The binder covers a patch of strands and loops on an S1 motif domain-containing protein from the firefly Photinus pyralis. Aromatic and aliphatic side chains lie exposed there, bordered by lysines and arginines.

Target sequence: MDFNRILNKINAAGIGKERKLLKVHEMEVGKVYEIEKFKSIFNAYGRGIVCELTDHVAFFLPQRMAREINDETITQFNKLKMGVVLKQDIIDEGLPQIQLVPIETND

The starting design is a helical minibinder of 63 residues: QFEIKNDEDLFYAAGMFISMHENDGIDVKAAFNKYSPKDQERLIQYLKSLEDDTRDLIRELLQ

In silico complex, binder last:
Amino acid sequence: MDFNRILNKINAAGIGKERKLLKVHEMEVGKVYEIEKFKSIFNAYGRGIVCELTDHVAFFLPQRMAREINDETITQFNKLKMGVVLKQDIIDEGLPQIQLVPIETND
Amino acid sequence: QFEIKNDEDLFYAAGMFISMHENDGIDVKAAFNKYSPKDQERLIQYLKSLEDDTRDLIRELLQ
Repeated sequence: MDFNRILNKINAAGIGKERKLLKVHEMEVGKVYEIEKFKSIFNAYGRGIVCELTDHVAFFLPQRMAREINDETITQFNKLKMGVVLKQDIIDEGLPQIQLVPIETND
Repeated sequence: QFEIKNDEDLFYAAGMFISMHENDGIDVKAAFNKYSPKDQERLIQYLKSLEDDTRDLIRELLQ
């Protein structure tokens, strides 16, 4: 029944800005998603990293990656054209293989 | 104590919990319990509003 889905959408819009989450299972393997900005964020667990993609889409880095990236590295990453990619071929103990890659510029 | 001050905080907190649960396999309950009952309810309602299947995460948070 679509009623509860419709109601939930309306209530989510009433809460604030519509932001979209990109989840790993929604990613196309091998597709590079351009990152406009890396940000350190926090919840009660601790520090995380969000990748702001295009069109108000956010990708939340796995914590195992985020803990290897300090704020100085984020500053450098934000000076570069970077992307995030899902590589299904490389699965470490059943976890998705996520990589950050530089995006080649047309110089 | 952590406080959800605005919709951006809500989005980031929820998104981190989803990623921690689905992509890292991290038990998120201890961190969730640090929020006030009001903010816990806001997080649960936001997770329910998403089109993605967040049922397992929500059940873990409410145990």

All structures and outcomes here are computed, not measured, and reflect how a structure prediction rates each variant's interface. Each mutant is compared with the reference, the best design so far, which is initially the starting design.

## Mutant 1: D7N + M20F

In the binder's first helix, Asp7 grazes target Ile15 and Lys17, while Met20 rests against target Tyr45 and Gln63. The mutant ranks far lower. Asn7 has no stable partner and Phe20 keeps methionine's partners, so the contacts leave the size of the drop unexplained.

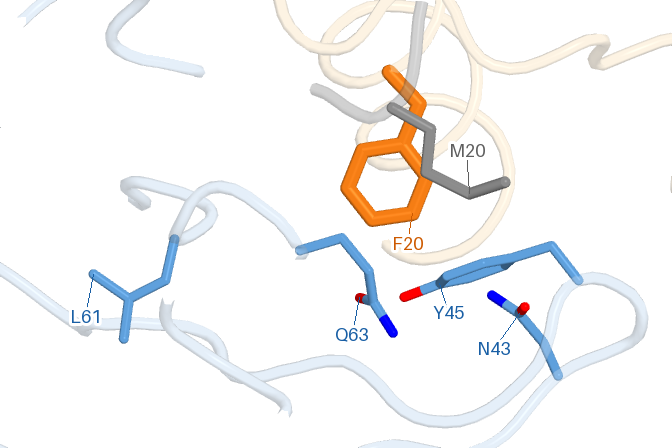
M20F near target Tyr45 and Gln63, with the old side chain gray, the new one orange and target residues blue. In every panel, a dashed line is a polar contact in that particular model; only those that persist from model to model count as bonds in the text.

## Mutant 2: D7N + E51Q

The same Asp7 swap now accompanies one at binder Glu51, a loop residue that brushes target Lys9. The modelled interaction gets much weaker. Neither amide holds a contact. Removing two negative charges may reduce attraction to this basic surface.

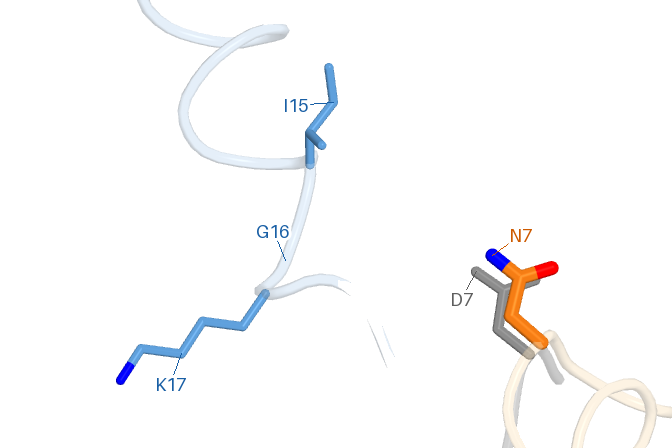
D7N beside target Ile15, Gly16 and Lys17.

## Mutant 3: K34Y + L50M

Binder Lys34, in the second helix, lies against target Ala44, and binder Leu50, in the third, just reaches target Leu21. This pair scores below the reference. Tyr34 still meets the alanine, whereas Met50 finds no lasting partner. Neither swap seems to offer the target anything new.

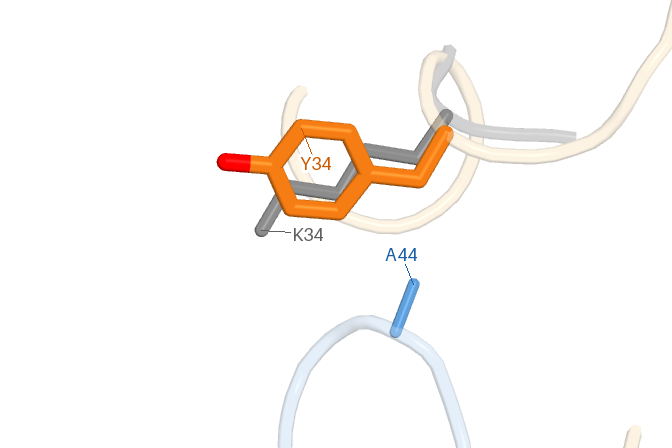
K34Y next to target Ala44.

## Mutant 4: D7S + K34N

Binder Asp7, near target Ile15 and Lys17, and binder Lys34, on target Ala44, both become small and neutral. The swaps are predicted to impair binding greatly. Ser7 settles against Ile15, but Asn34 hardly reaches Ala44, which also loses binder Ala31. A looser hold on that target loop may contribute.

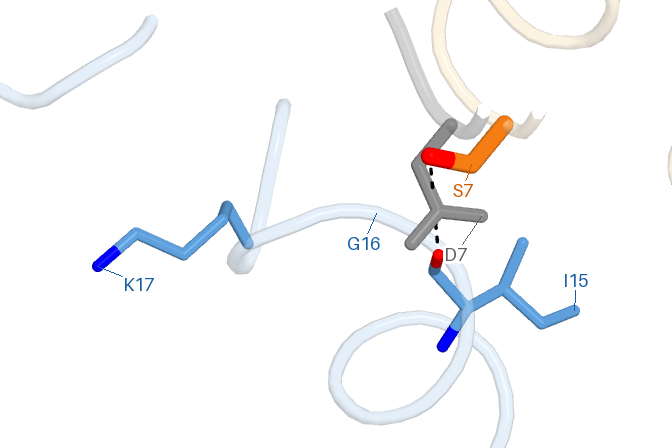
D7S with target Ile15, Gly16 and Lys17.

## Mutant 5: E8W + K34F

Aromatic rings replace binder Glu8, which forms a salt bridge with target Lys39, and binder Lys34, the neighbour of target Ala44. The result ranks far lower. Trp8 leans on target Arg19 and Phe34 stays on Ala44. The lost charge pair is a plausible cause, though it is not isolated.

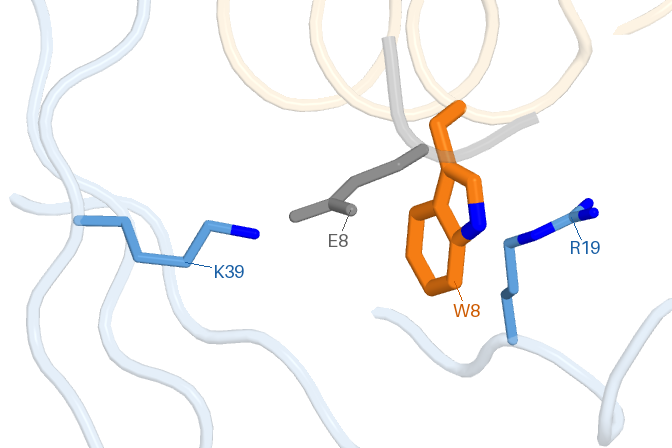
E8W near target Arg19 and Lys39.

## Mutant 6: F11W + K34S

Binder Phe11 nestles among target Arg19, Lys20, Leu21, Ala58 and Phe60, while binder Lys34 touches target Ala44. The mutant scores far below the reference. Trp11 keeps Leu21 and Phe60 but trades the rest for target Lys17 and Glu18, and Ser34 only skims Ala44. The larger ring may fit this site poorly.

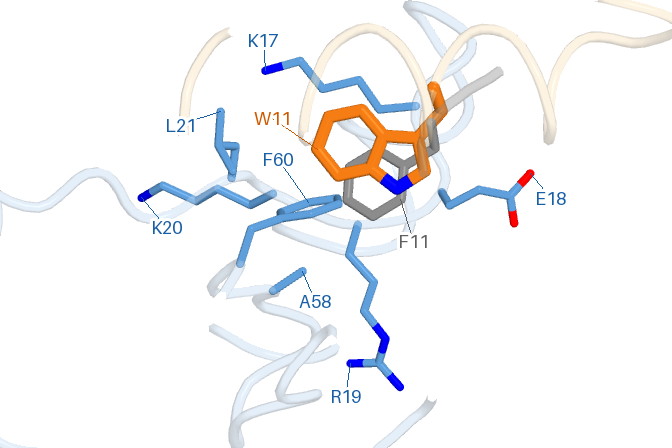
F11W among target residues including Arg19, Leu21, Ala58 and Phe60.

## Mutant 7: F2Y + Y12I

Binder Phe2, in a loop, touches target Ala44. Tyr12, in the binder's first helix, hydrogen-bonds to target Lys39 and Glu52 and covers target Ile41, Val50 and Phe60. The modelled interaction gets stronger, and this mutant becomes the reference.

Tyr2 stays on Ala44, and Ile12 keeps just Ile41 and Phe60. Binder Glu8 moves its salt bridge from target Lys39 to Arg19. A compact hydrophobic side chain apparently suffices at position 12, although either swap could supply the gain.

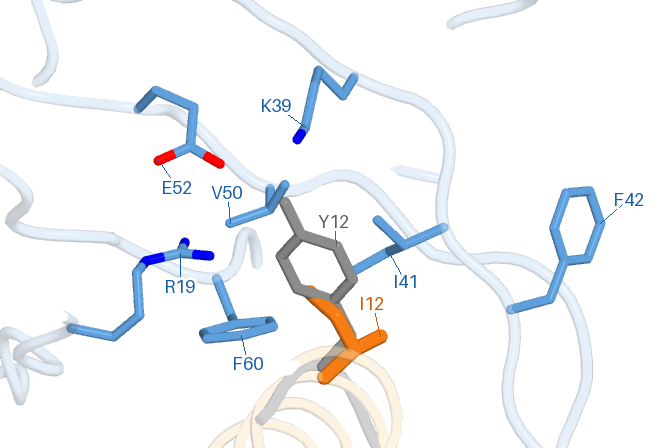
Y12I with target Lys39, Ile41, Val50, Glu52 and Phe60.

## Mutant 8: I18V + E22Q

Along the binder's first helix, Ile18 meets target Leu21, and Glu22 lightly touches target Lys23, His25 and Pro96. The pair ranks lower. Val18 reaches both Leu21 and Lys23, and Gln22 remains peripheral. Binder Ala13 and Phe17 lose contact with target Asn43, but no clear cause emerges.

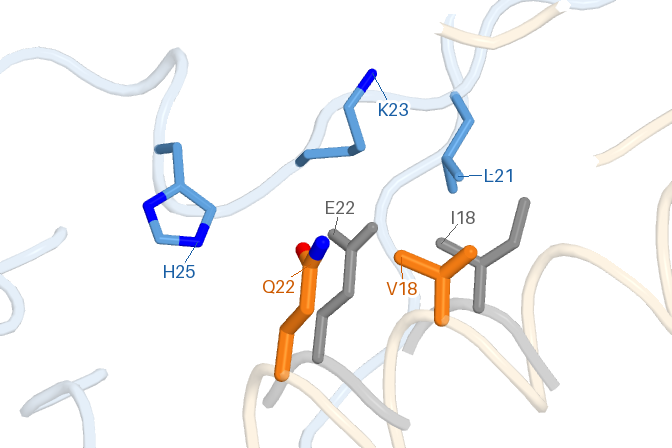
I18V + E22Q near target Leu21, Lys23 and His25.

## Mutant 9: F17S + E22Q

The peripheral Glu22 swap returns with one at binder Phe17, which lies on target Asn43. Together they are predicted to improve binding, and both are carried forward. Ser17 meets target Tyr45, as binder Met16 now does, while Gln22 still makes only glancing contact. A small residue at position 17 may let the helix settle against the tyrosine.

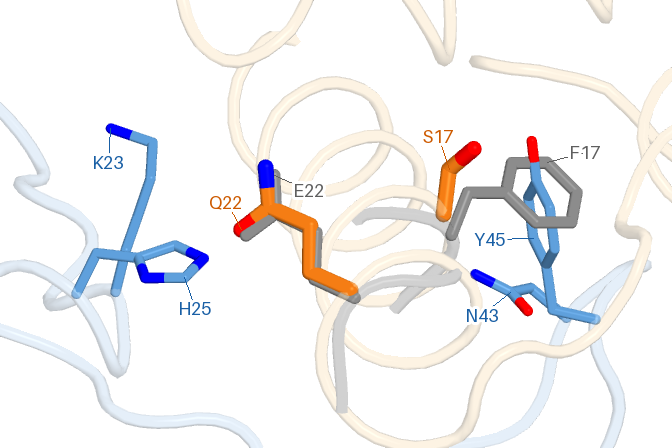
F17S + E22Q with target Lys23, His25, Asn43 and Tyr45.

## Mutant 10: G15R + N23V

Binder Gly15 sits just within reach of target Leu21 and Phe60. Binder Asn23 touches target Pro62, and its backbone hydrogen-bonds to target Arg64. This mutant ranks far lower.

Val23 adds target Val24. Arg15 presses on Leu21 and Phe60, close to the positive charge of target Lys23, and binder Phe11 loses much of its packing. The arginine may be crowding it out.

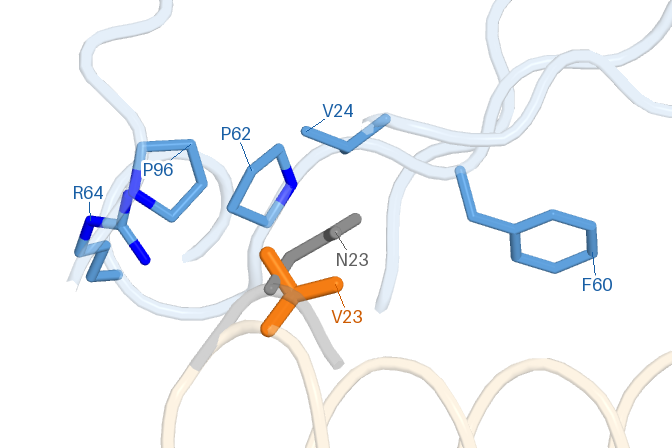
N23V near target Val24, Pro62 and Arg64.

## Mutant 11: M16W + S19V

Binder Met16 lies across target Ile41, Tyr45, Gly48 and Phe60, and binder Ser19 hydrogen-bonds to the Phe60 backbone. The modelled interaction becomes far weaker. Trp16 adds target Arg47, but Val19, lacking a hydroxyl, can only rest against Phe60, which binder Phe11 no longer touches. Both the extra bulk and the missing bond could matter.

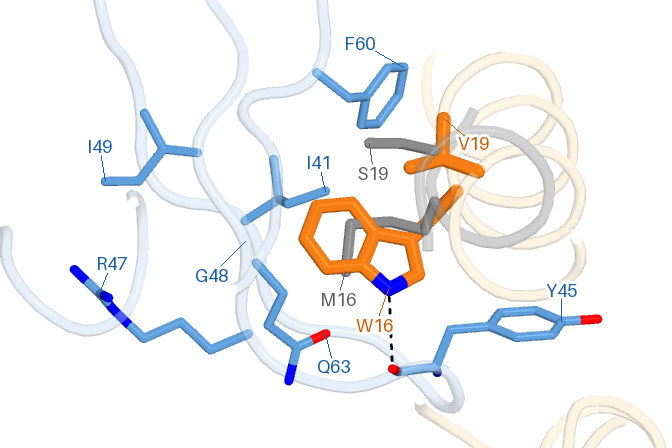
M16W + S19V among target Ile41, Tyr45, Arg47 and Phe60.

## Mutant 12: Y2F + S17L

Binder Tyr2 contacts target Asn43 and Ala44, and binder Ser17 contacts target Tyr45. The mutant scores far below the reference. Phe2 keeps the same partners, but Leu17 has no persistent contact, and binder Val28 also leaves Tyr45. Leucine may be too large here, though the hydroxyl lost at position 2 could also count.

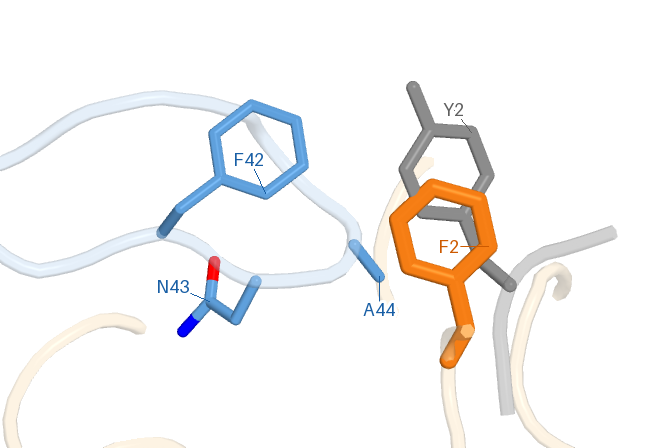
Y2F beside target Phe42, Asn43 and Ala44.

## Mutant 13: S17F + N23Q

Binder Ser17, on target Tyr45, reverts to phenylalanine, while binder Asn23, by target Pro62 and Arg64, grows one carbon longer. The combination is predicted to impair binding.

Gln23 adds target Val24, Phe59 and Pro96 and a hydrogen bond to the target's Phe60 backbone. However, binder Phe17, Met16 and Val28 are all off Tyr45. Although binder Ile26 moves onto that ring, the losses may outweigh the gains.

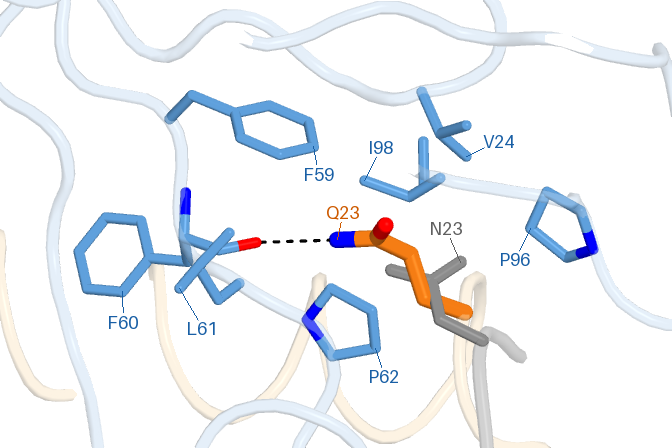
N23Q among target Val24, Phe59, Phe60, Pro62 and Pro96.

## Mutant 14: F11N + D24H

Binder Phe11 fills the site around target Leu21, Ala58 and Phe60. Binder Asp24 hydrogen-bonds to the backbone of target Gln63 and Arg64 and forms a salt bridge with that arginine. The mutant ranks much lower.

Asn11 bonds to the target's Arg19 backbone but gives up Ala58 and Phe60. His24 exchanges the whole aspartate network for contact with target Leu95. Either loss could account for the fall.

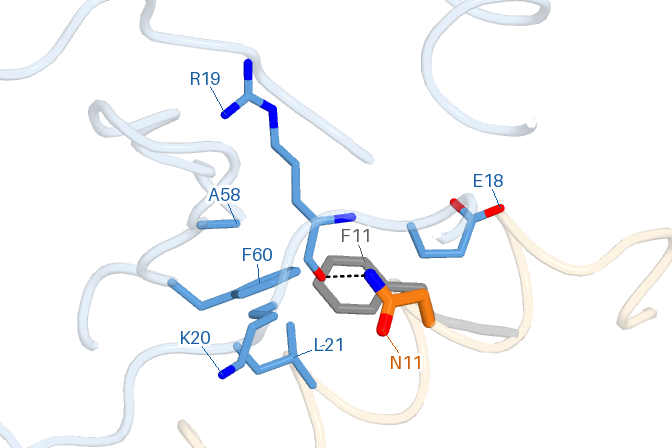
F11N with target Glu18, Arg19, Leu21, Ala58 and Phe60.

## Mutant 15: N23Q + E51G

Binder Asn23, beside target Pro62 and Arg64, lengthens again, and glycine replaces binder Glu51, which sits near the like charge of target Glu26. This mutant scores above the reference and replaces it.

Gln23 makes the same wider contacts as in mutant 13, now with Ser17 retained. Gly51 has no regular partner, but the neighbouring Leu50 backbone bonds to target Lys23, and binder Ser19 gains a bond to the target's Leu61 backbone. Longer reach and reduced repulsion may both help.

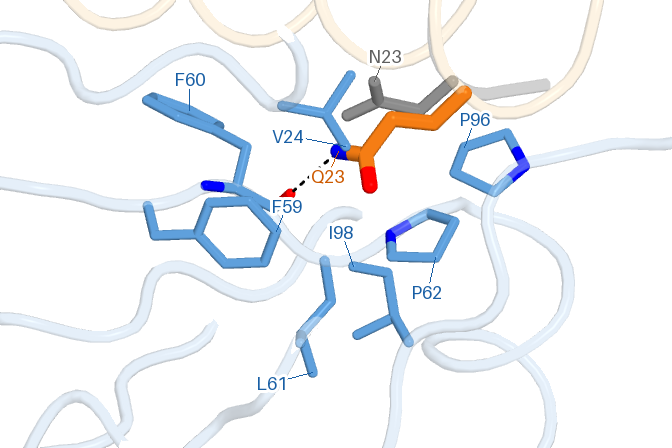
N23Q near target Val24, Phe59, Phe60, Leu61, Pro62 and Pro96.

## Mutant 16: D24N + D53N

Binder Asp24 grips target Gln63 and Arg64. Asp53, in the binder's fourth helix, pairs with the charge of target Lys23 and hydrogen-bonds to target His25. With both turned into amides, the modelled interaction gets much weaker.

Asn24 merely brushes target Glu93 and Leu95, while Asn53 keeps the His25 bond without the salt bridge. Since the shapes hardly change, charge and hydrogen-bonding pattern are the likely reasons.

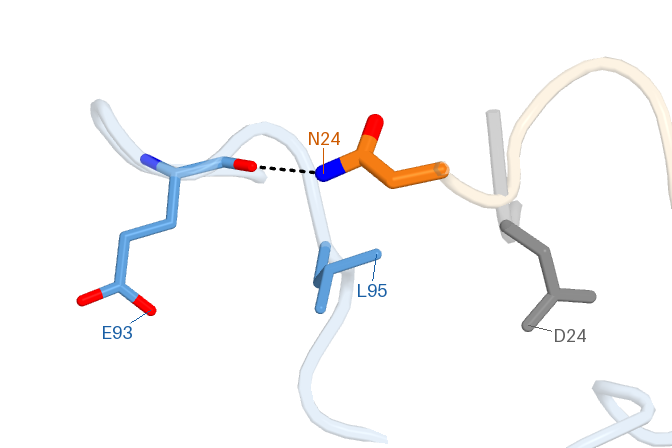
D24N near target Glu93 and Leu95, with the old binder laid onto the new pose.

## Mutant 17: D7E + S17L

Binder Asp7 has no consistent partner in this reference, and binder Ser17 rests on target Tyr45. The mutant ranks lower. Neither Glu7 nor Leu17 holds a contact, and binder Val28 again leaves Tyr45. The repeat of the pattern in mutant 12 suggests that position 17 tolerates bulk poorly.

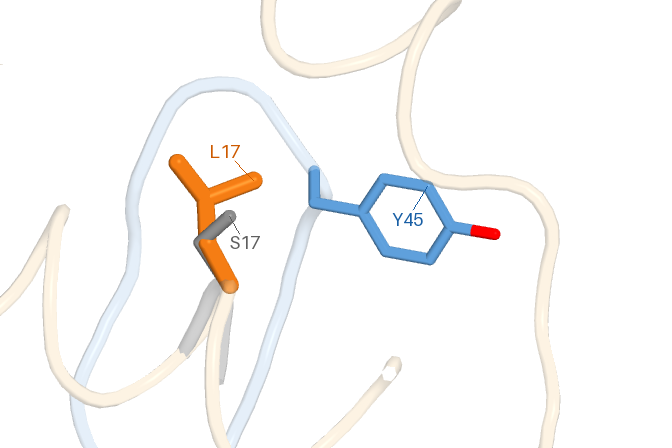
S17L beside target Tyr45.

## What the target wants

The best design is mutant 15, which carries F2Y + Y12I + F17S + E22Q + N23Q + E51G. It ranks far above the start, and its interface is predicted with confidence.

Final sequence: QYEIKNDEDLFIAAGMSISMHQQDGIDVKAAFNKYSPKDQERLIQYLKSLGDDTRDLIRELLQ

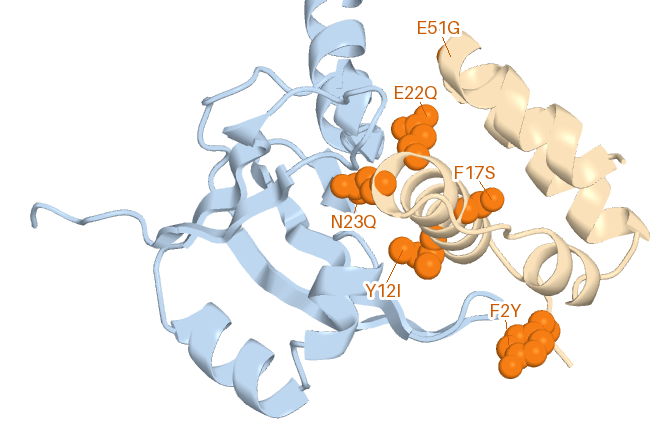
The final complex, with the target pale blue, the binder pale orange and side chains that differ from the start as orange spheres.

The binder's first helix carries most of the interface. Over target Leu21, Ile41 and Phe60, the predictions favor hydrophobic side chains of moderate size: binder Phe11, Ile12 and Met16. They favor a small serine at binder position 17, beside target Tyr45, and polar groups that reach the target backbone around Phe60, as binder Ser19 and Gln23 do. Acids are favored at binder positions 8, 24 and 53, facing target Arg19 and Lys39, Arg64, and Lys23 respectively.

Because every swap comes paired with another, preferences at single positions remain inferences. With that caution, the predictions argue against tryptophan at binder positions 11 and 16, bulk at 15 and 17, replacing Asp7 or Lys34, neutralizing the salt-bridging acids, and leaving an acid at position 51 near target Glu26.